The starting design is a 113-residue nanobody, modelled against an RNase III domain-containing protein from Hortaea werneckii, possibly a single domain of it.

Target sequence: MAAPLEEERRFIERVTGYRFRSVDLLQEALIAFYHKRMALVGDAVLKIAILDDWYDEGTTIEKGHKLQQKLAENATLQAWARQVDLGPLIVLNAGQVPGNISPRQLSDAVEALILAIWLDSGKELDVIKQVIRTMDLASFVSV

Starting nanobody, numbered sequentially: QVQLVESGGGLVQPGRSLRLSCAASGYTLRYAVIAWYRQAPGKQRELVASIFPDGDADYADSVKGRFTISRDNGKNTVYLQMNSLKPEDTAVYYCNVGGRNYWGQGTQVTVSS

The two are predicted to dock like this:
Amino acid sequence: MAAPLEEERRFIERVTGYRFRSVDLLQEALIAFYHKRMALVGDAVLKIAILDDWYDEGTTIEKGHKLQQKLAENATLQAWARQVDLGPLIVLNAGQVPGNISPRQLSDAVEALILAIWLDSGKELDVIKQVIRTMDLASFVSV
Amino acid sequence: QVQLVESGGGLVQPGRSLRLSCAASGYTLRYAVIAWYRQAPGKQRELVASIFPDGDADYADSVKGRFTISRDNGKNTVYLQMNSLKPEDTAVYYCNVGGRNYWGQGTQVTVSS
């Protein structure tokens, strides 16, 4: 008998490269109702991972602003989510038409996943940096 | 443009071995999770093996102990070593880059007398 969430876990591990120690936070990140609180923190975690690498590079403040803005902006996260087909895994809110996930729910889901990984890893920033590399977020930045 | 090219398939007798290759261009496999899937006629595509950036690997129960997935980042290539092949391994084998959800064209493996 397959473990609960086994297919969802395998999917997320494949697209992020992260191996979950527990499915509890992953389960929450796949439920749109929880997204707003999780995304708030996930956004901050994503940005600090980007800026930590920038700080070590020693380039301009202007470059730092552009990097975190472009890599973490909703449009970039939405493009990645669509490319990997994340939408079908999200449990939508009551009253939503099945299969009709909004762009904002997609980007919120990505940030919720970032938070789930951050907490599941024991708050390891290097893990988040590796996830960003596996996602190849830079390739989804528009113009 | 990202391209994945599978190779190494063929017709072999039961008990023999094949080594499949998945070579990528336009994308580095170093940070990717790479998976091999297979699809037999009339069946759904199924996961065979996957390999993570750190080298950790997962296998379907039906191939454990017989198949080995490996990666060579220097050649930007992932391999599937298939030993002790059985007729039920007959399928088109595809590689997939999960982070970008890219698929190759597939390579046919036929195990038959």

The binder's CDR1 lies against target Arg133, Thr134 and Asp136, while CDR2 covers target Glu13, Gly17 and Arg19. Target Arg14 meets binder Val33, Tyr37 and Asn96. In CDR3, Arg100 forms a salt bridge with target Asp136 and rests on target Phe140. All structures and effects described here are computed predictions of the interface, with nothing measured.

## Design 1: A32Q

Binder Ala32, in CDR1, has no lasting contact with the target. What does a longer, polar glutamine do here?

It is expected to enhance affinity, and A32Q enters the running best. Gln32 hydrogen bonds to the backbone of target Thr134, probably reaching a partner that alanine cannot. Binder Tyr27, Arg100 and Asn101 also gain hydrogen bonds, to target Asp136, Met135 and Gln83 respectively.

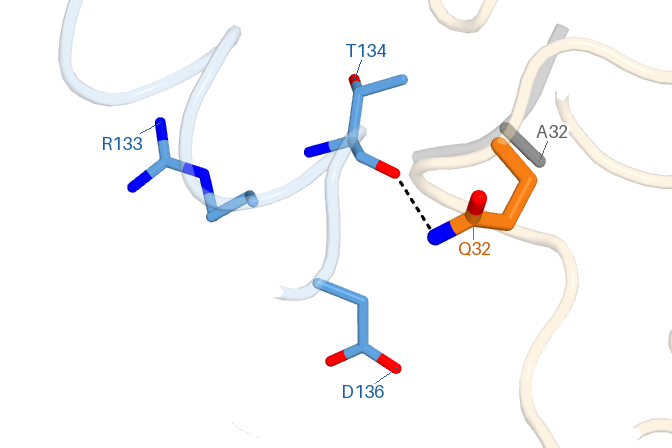
A32Q beside target Arg133, Thr134 and Asp136, with the old side chain gray, the new one orange and target residues blue. Each close-up shows one of several predicted models, with close polar atoms joined by dashes; only those that persist from model to model count as bonds in the text.

## Design 2: Q32Y

Can tyrosine stand in for binder Gln32 and its bond to the target's Thr134 backbone?

The result is a predicted loss, so glutamine stays. Tyr32 packs against and hydrogen bonds to target Asp136, while binder Tyr27 loses its own bond to that residue. The ring seems to compete for an occupied partner while giving up the backbone bond.

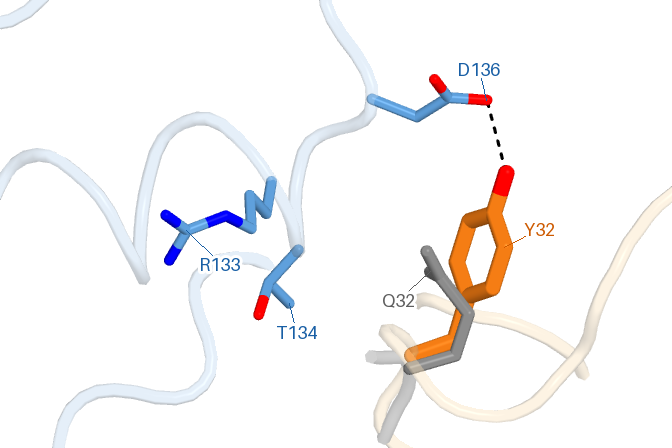
Q32Y with target Arg133, Thr134 and Asp136.

## Design 3: D58E

Binder Asp58, in CDR2, forms a salt bridge with target Arg19 but lies near the like charge of target Glu13. What if the acid is one carbon longer?

A large loss is predicted, and no reliable pose emerges. Since the charge is unchanged, the short reach of aspartate may be what suits this spot.

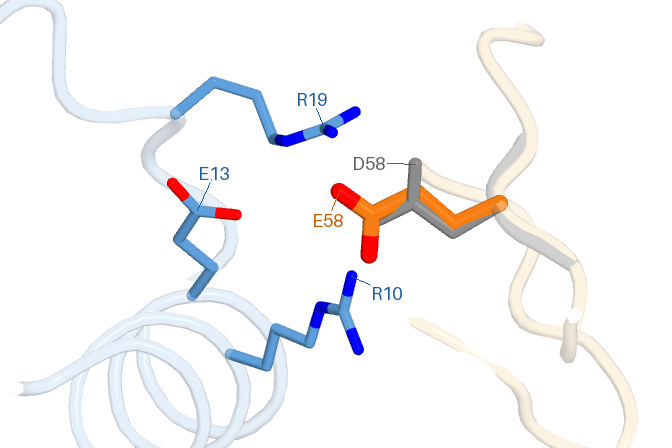
D58E laid onto the earlier design's pose, with target Arg10, Glu13 and Arg19.

## Design 4: F52Y

Binder Phe52, in CDR2, rests on target Glu13, Gly17 and Arg19. How does an added hydroxyl fare?

It is expected to reduce affinity sharply. The complex cannot be modelled with confidence, so any reason is tentative, but this patch may closely match phenylalanine's shape.

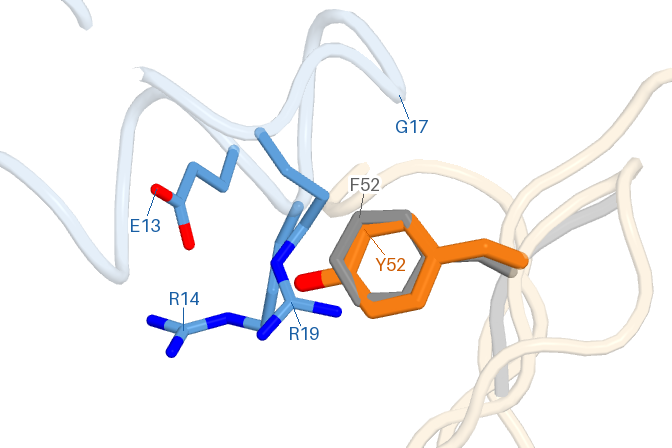
F52Y with target Glu13, Arg14, Gly17 and Arg19.

## Design 5: P53Q

Next door, binder Pro53 only grazes target Gln130 and Thr134. What happens when glutamine replaces it?

The mutation is predicted to stabilize the complex and joins A32Q in the running best. Gln53 hydrogen bonds to target Thr134, although binder Tyr27 loses its bond to target Asp136. A flexible amide probably suits these polar surroundings better than proline's ring.

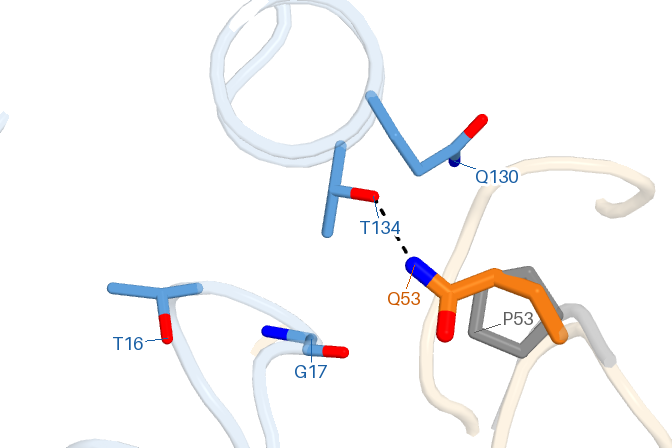
P53Q with target Thr16, Gly17, Gln130 and Thr134.

## Design 6: Y31L

Binder Tyr31, in CDR1, leans on target Arg133 and makes a backbone hydrogen bond with target Thr134. Can leucine do the same job?

Y31L is expected to reduce affinity and is dropped. Both contacts survive, so they do not explain the loss. A purely hydrophobic side chain may be less suited to this polar edge.

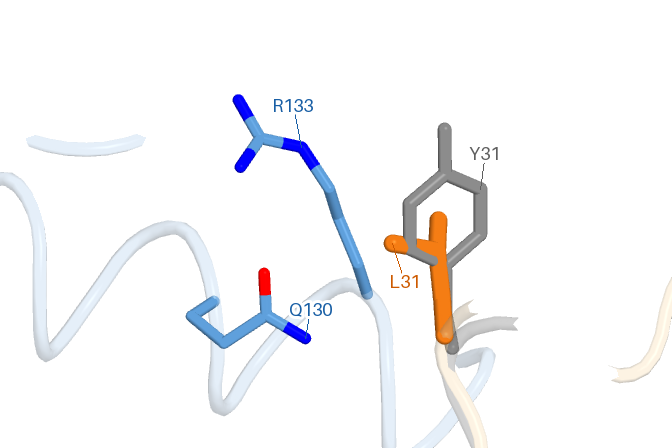
Y31L with target Gln130 and Arg133.

## Design 7: D58Y

Binder Asp58 still sits between attraction to target Arg19 and repulsion from target Glu13. What does an uncharged tyrosine bring?

It brings a large predicted loss. Tyr58 packs on and hydrogen bonds to target Arg10. Binder Asp54 now pairs with target Arg19, binder Asp56 packs against that arginine, and binder Gln32 bonds to the target's Arg133 backbone. These additions apparently cannot replace the short acid's salt bridge.

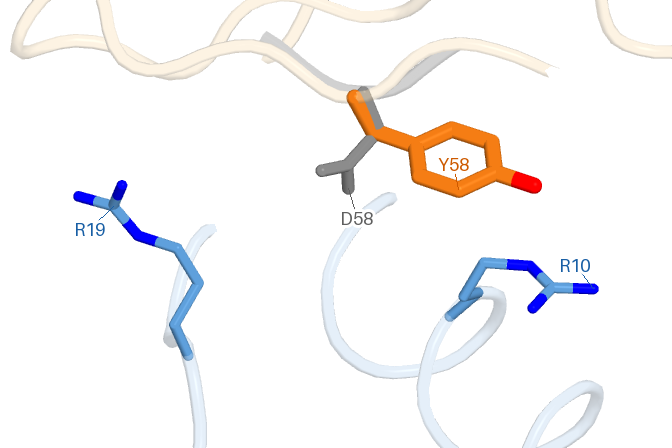
D58Y with target Arg10 and Arg19.

## Design 8: Y31N

What if binder Tyr31, in contact with target Arg133 and Thr134, becomes a small, polar asparagine?

Predicted affinity is about unchanged, and the running best keeps tyrosine. Asn31 preserves both contacts and adds a hydrogen bond to target Gln130, while binder Tyr27 regains target Asp136. Set beside leucine, this suggests that a polar group matters more here than a ring.

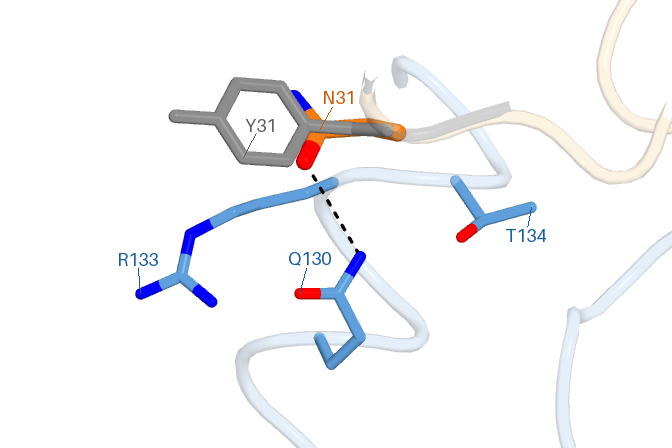
Y31N with target Gln130, Arg133 and Thr134.

## Design 9: G98W

Binder Gly98, in CDR3, lightly brushes target Arg14, Val15 and Val84. How does tryptophan fare in its place?

It is predicted to destabilize the complex severely, leaving no dependable pose. The large double ring probably needs more room than this gap offers.

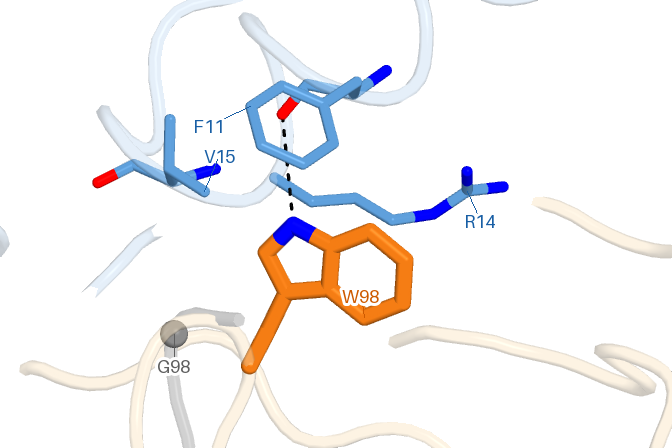
G98W with target Phe11, Arg14 and Val15.

## Design 10: F52I

Binder Phe52 covers target Glu13, Gly17 and Arg19. Does isoleucine, also hydrophobic, serve as well?

A large loss is predicted, with the binder's placement uncertain. Since tyrosine also fares badly, neither hydrophobicity nor an aromatic ring alone seems sufficient. The site appears to favor a flat, unsubstituted ring.

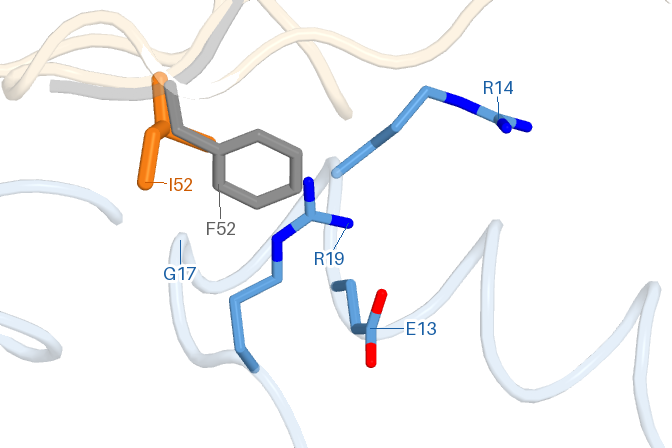
F52I laid onto the earlier design's pose, with target Glu13, Arg14, Gly17 and Arg19.

## Design 11: D58E

With Gln53 now in the binder, does glutamate behave differently in place of Asp58, between target Glu13 and Arg19?

Once more it is expected to reduce affinity greatly, and the pose is unresolved. The apparent preference for the shorter acid holds in both backgrounds.

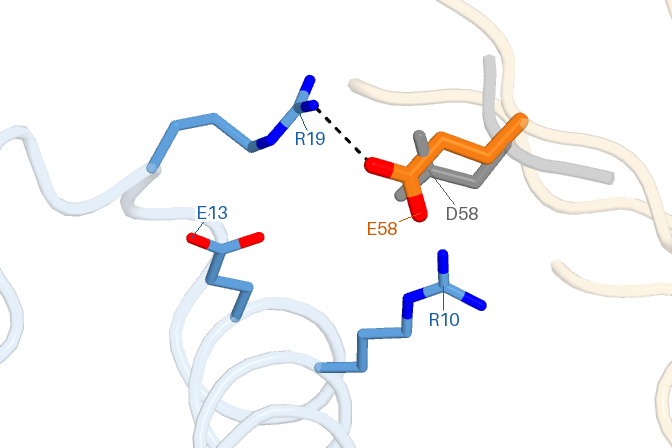
D58E with target Arg10, Glu13 and Arg19.

## Design 12: D56E

Binder Asp56, in CDR2, also forms a salt bridge with target Arg19. What does lengthening this acid do?

The outcome is a predicted loss, so aspartate remains. Glu56 makes only glancing contact with the arginine. The extra carbon probably carries the charge out of position for pairing.

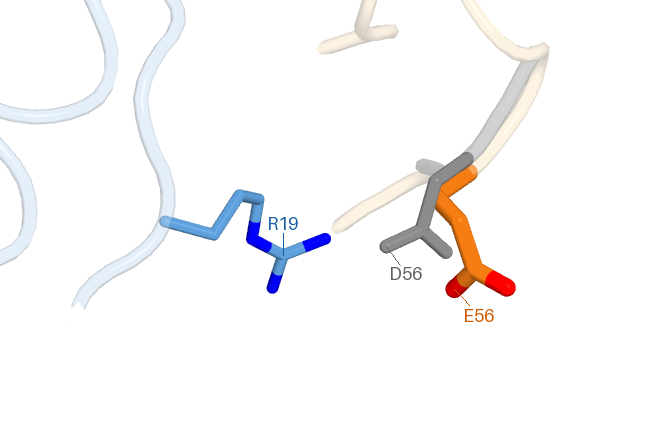
D56E with target Arg19.

## Design 13: Y102S

Binder Tyr102, in CDR3, scarcely meets target Gln83. Does shrinking it to serine matter?

Little change in affinity is expected, and the mutation is not kept. Ser102 is just as peripheral, though binder Gln32 gains a bond to the target's Arg133 backbone. The ring probably contributes little to the interface.

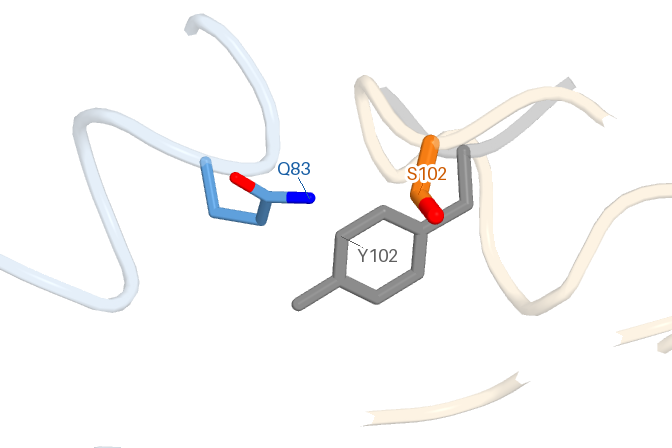
Y102S with target Gln83.

## Design 14: G98A

Binder Gly98 remains in faint contact with target Arg14, Val15 and Val84. What does a single methyl group do?

It gives a predicted gain, and G98A is carried into the running best. Ala98 packs against target Arg14, probably filling a space too small for tryptophan. Binder Gln53 shifts its hydrogen bond from target Thr134 to the Gly17 backbone. Binder Tyr27 bonds to target Asp136, and binder Gln32 to the target's Arg133 backbone.

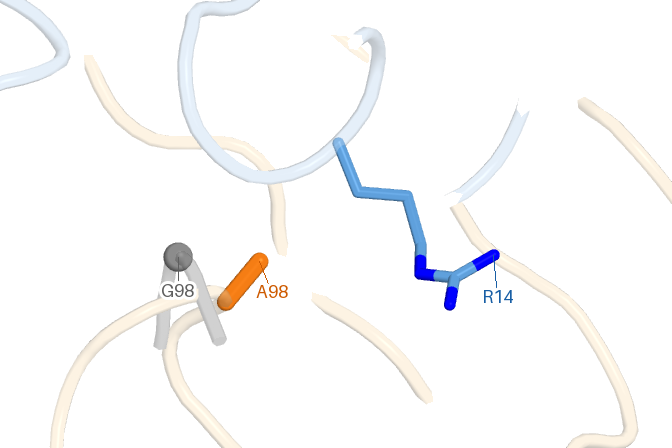
G98A with target Arg14.

## Design 15: G99L

In the running best, binder Gly99 in CDR3 just skims target Val15, Gln83 and Val84. How does leucine fare among these neighbors?

It is predicted to destabilize the complex strongly, so glycine stays. Leu99 packs on target Trp80 and Met135 and makes a backbone hydrogen bond with target Gln83. However, binder Tyr27 loses its bond to target Asp136, and binder Gln32 loses its bond to target Arg133 and its packing on Thr134. The added bulk may push CDR1 out of place.

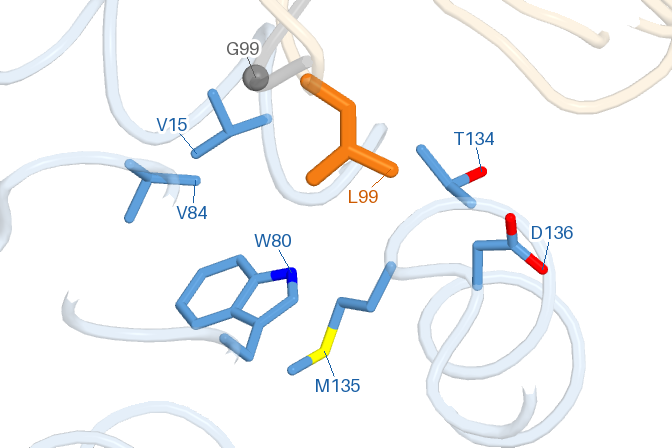
G99L with target Val15, Trp80, Val84, Thr134, Met135 and Asp136.

## The resulting nanobody

The best design overall is Design 14, combining A32Q, P53Q and G98A. Its interface is modelled with confidence, and its predicted gain over the start is large.

Final sequence: QVQLVESGGGLVQPGRSLRLSCAASGYTLRYQVIAWYRQAPGKQRELVASIFQDGDADYADSVKGRFTISRDNGKNTVYLQMNSLKPEDTAVYYCNVAGRNYWGQGTQVTVSS

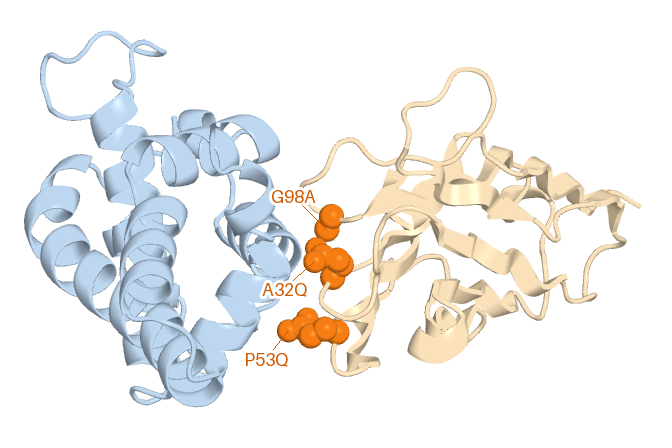
The whole final complex, with the target pale blue, the binder pale orange and side chains that differ from the start as orange spheres.

## What this target wants

Around target Glu13, Gly17 and Arg19, the predictions favor a precise fit: phenylalanine at binder position 52 and aspartates at 56 and 58. Even close chemical relatives are disfavored.

They favor glutamines at binder positions 32 and 53, which in the final model bond to the backbones of target Arg133 and Gly17 respectively. Binder position 31 accepts tyrosine or asparagine better than leucine, and position 102 tolerates serine.

Target Arg14 is met by nonpolar side chains: binder Val33, framework Leu47 and the small Ala98. Target Asp136 pairs with binder Tyr27 and Arg100, and that arginine also contacts target Ser139 and Phe140. Of these binder positions, only 98 is varied here, so the others' roles rest on modelled contacts alone.

The predictions argue against bulk at binder positions 98 and 99, longer acids facing target Arg19, and tyrosines at 32 or 58 whose new contacts come at the cost of existing ones.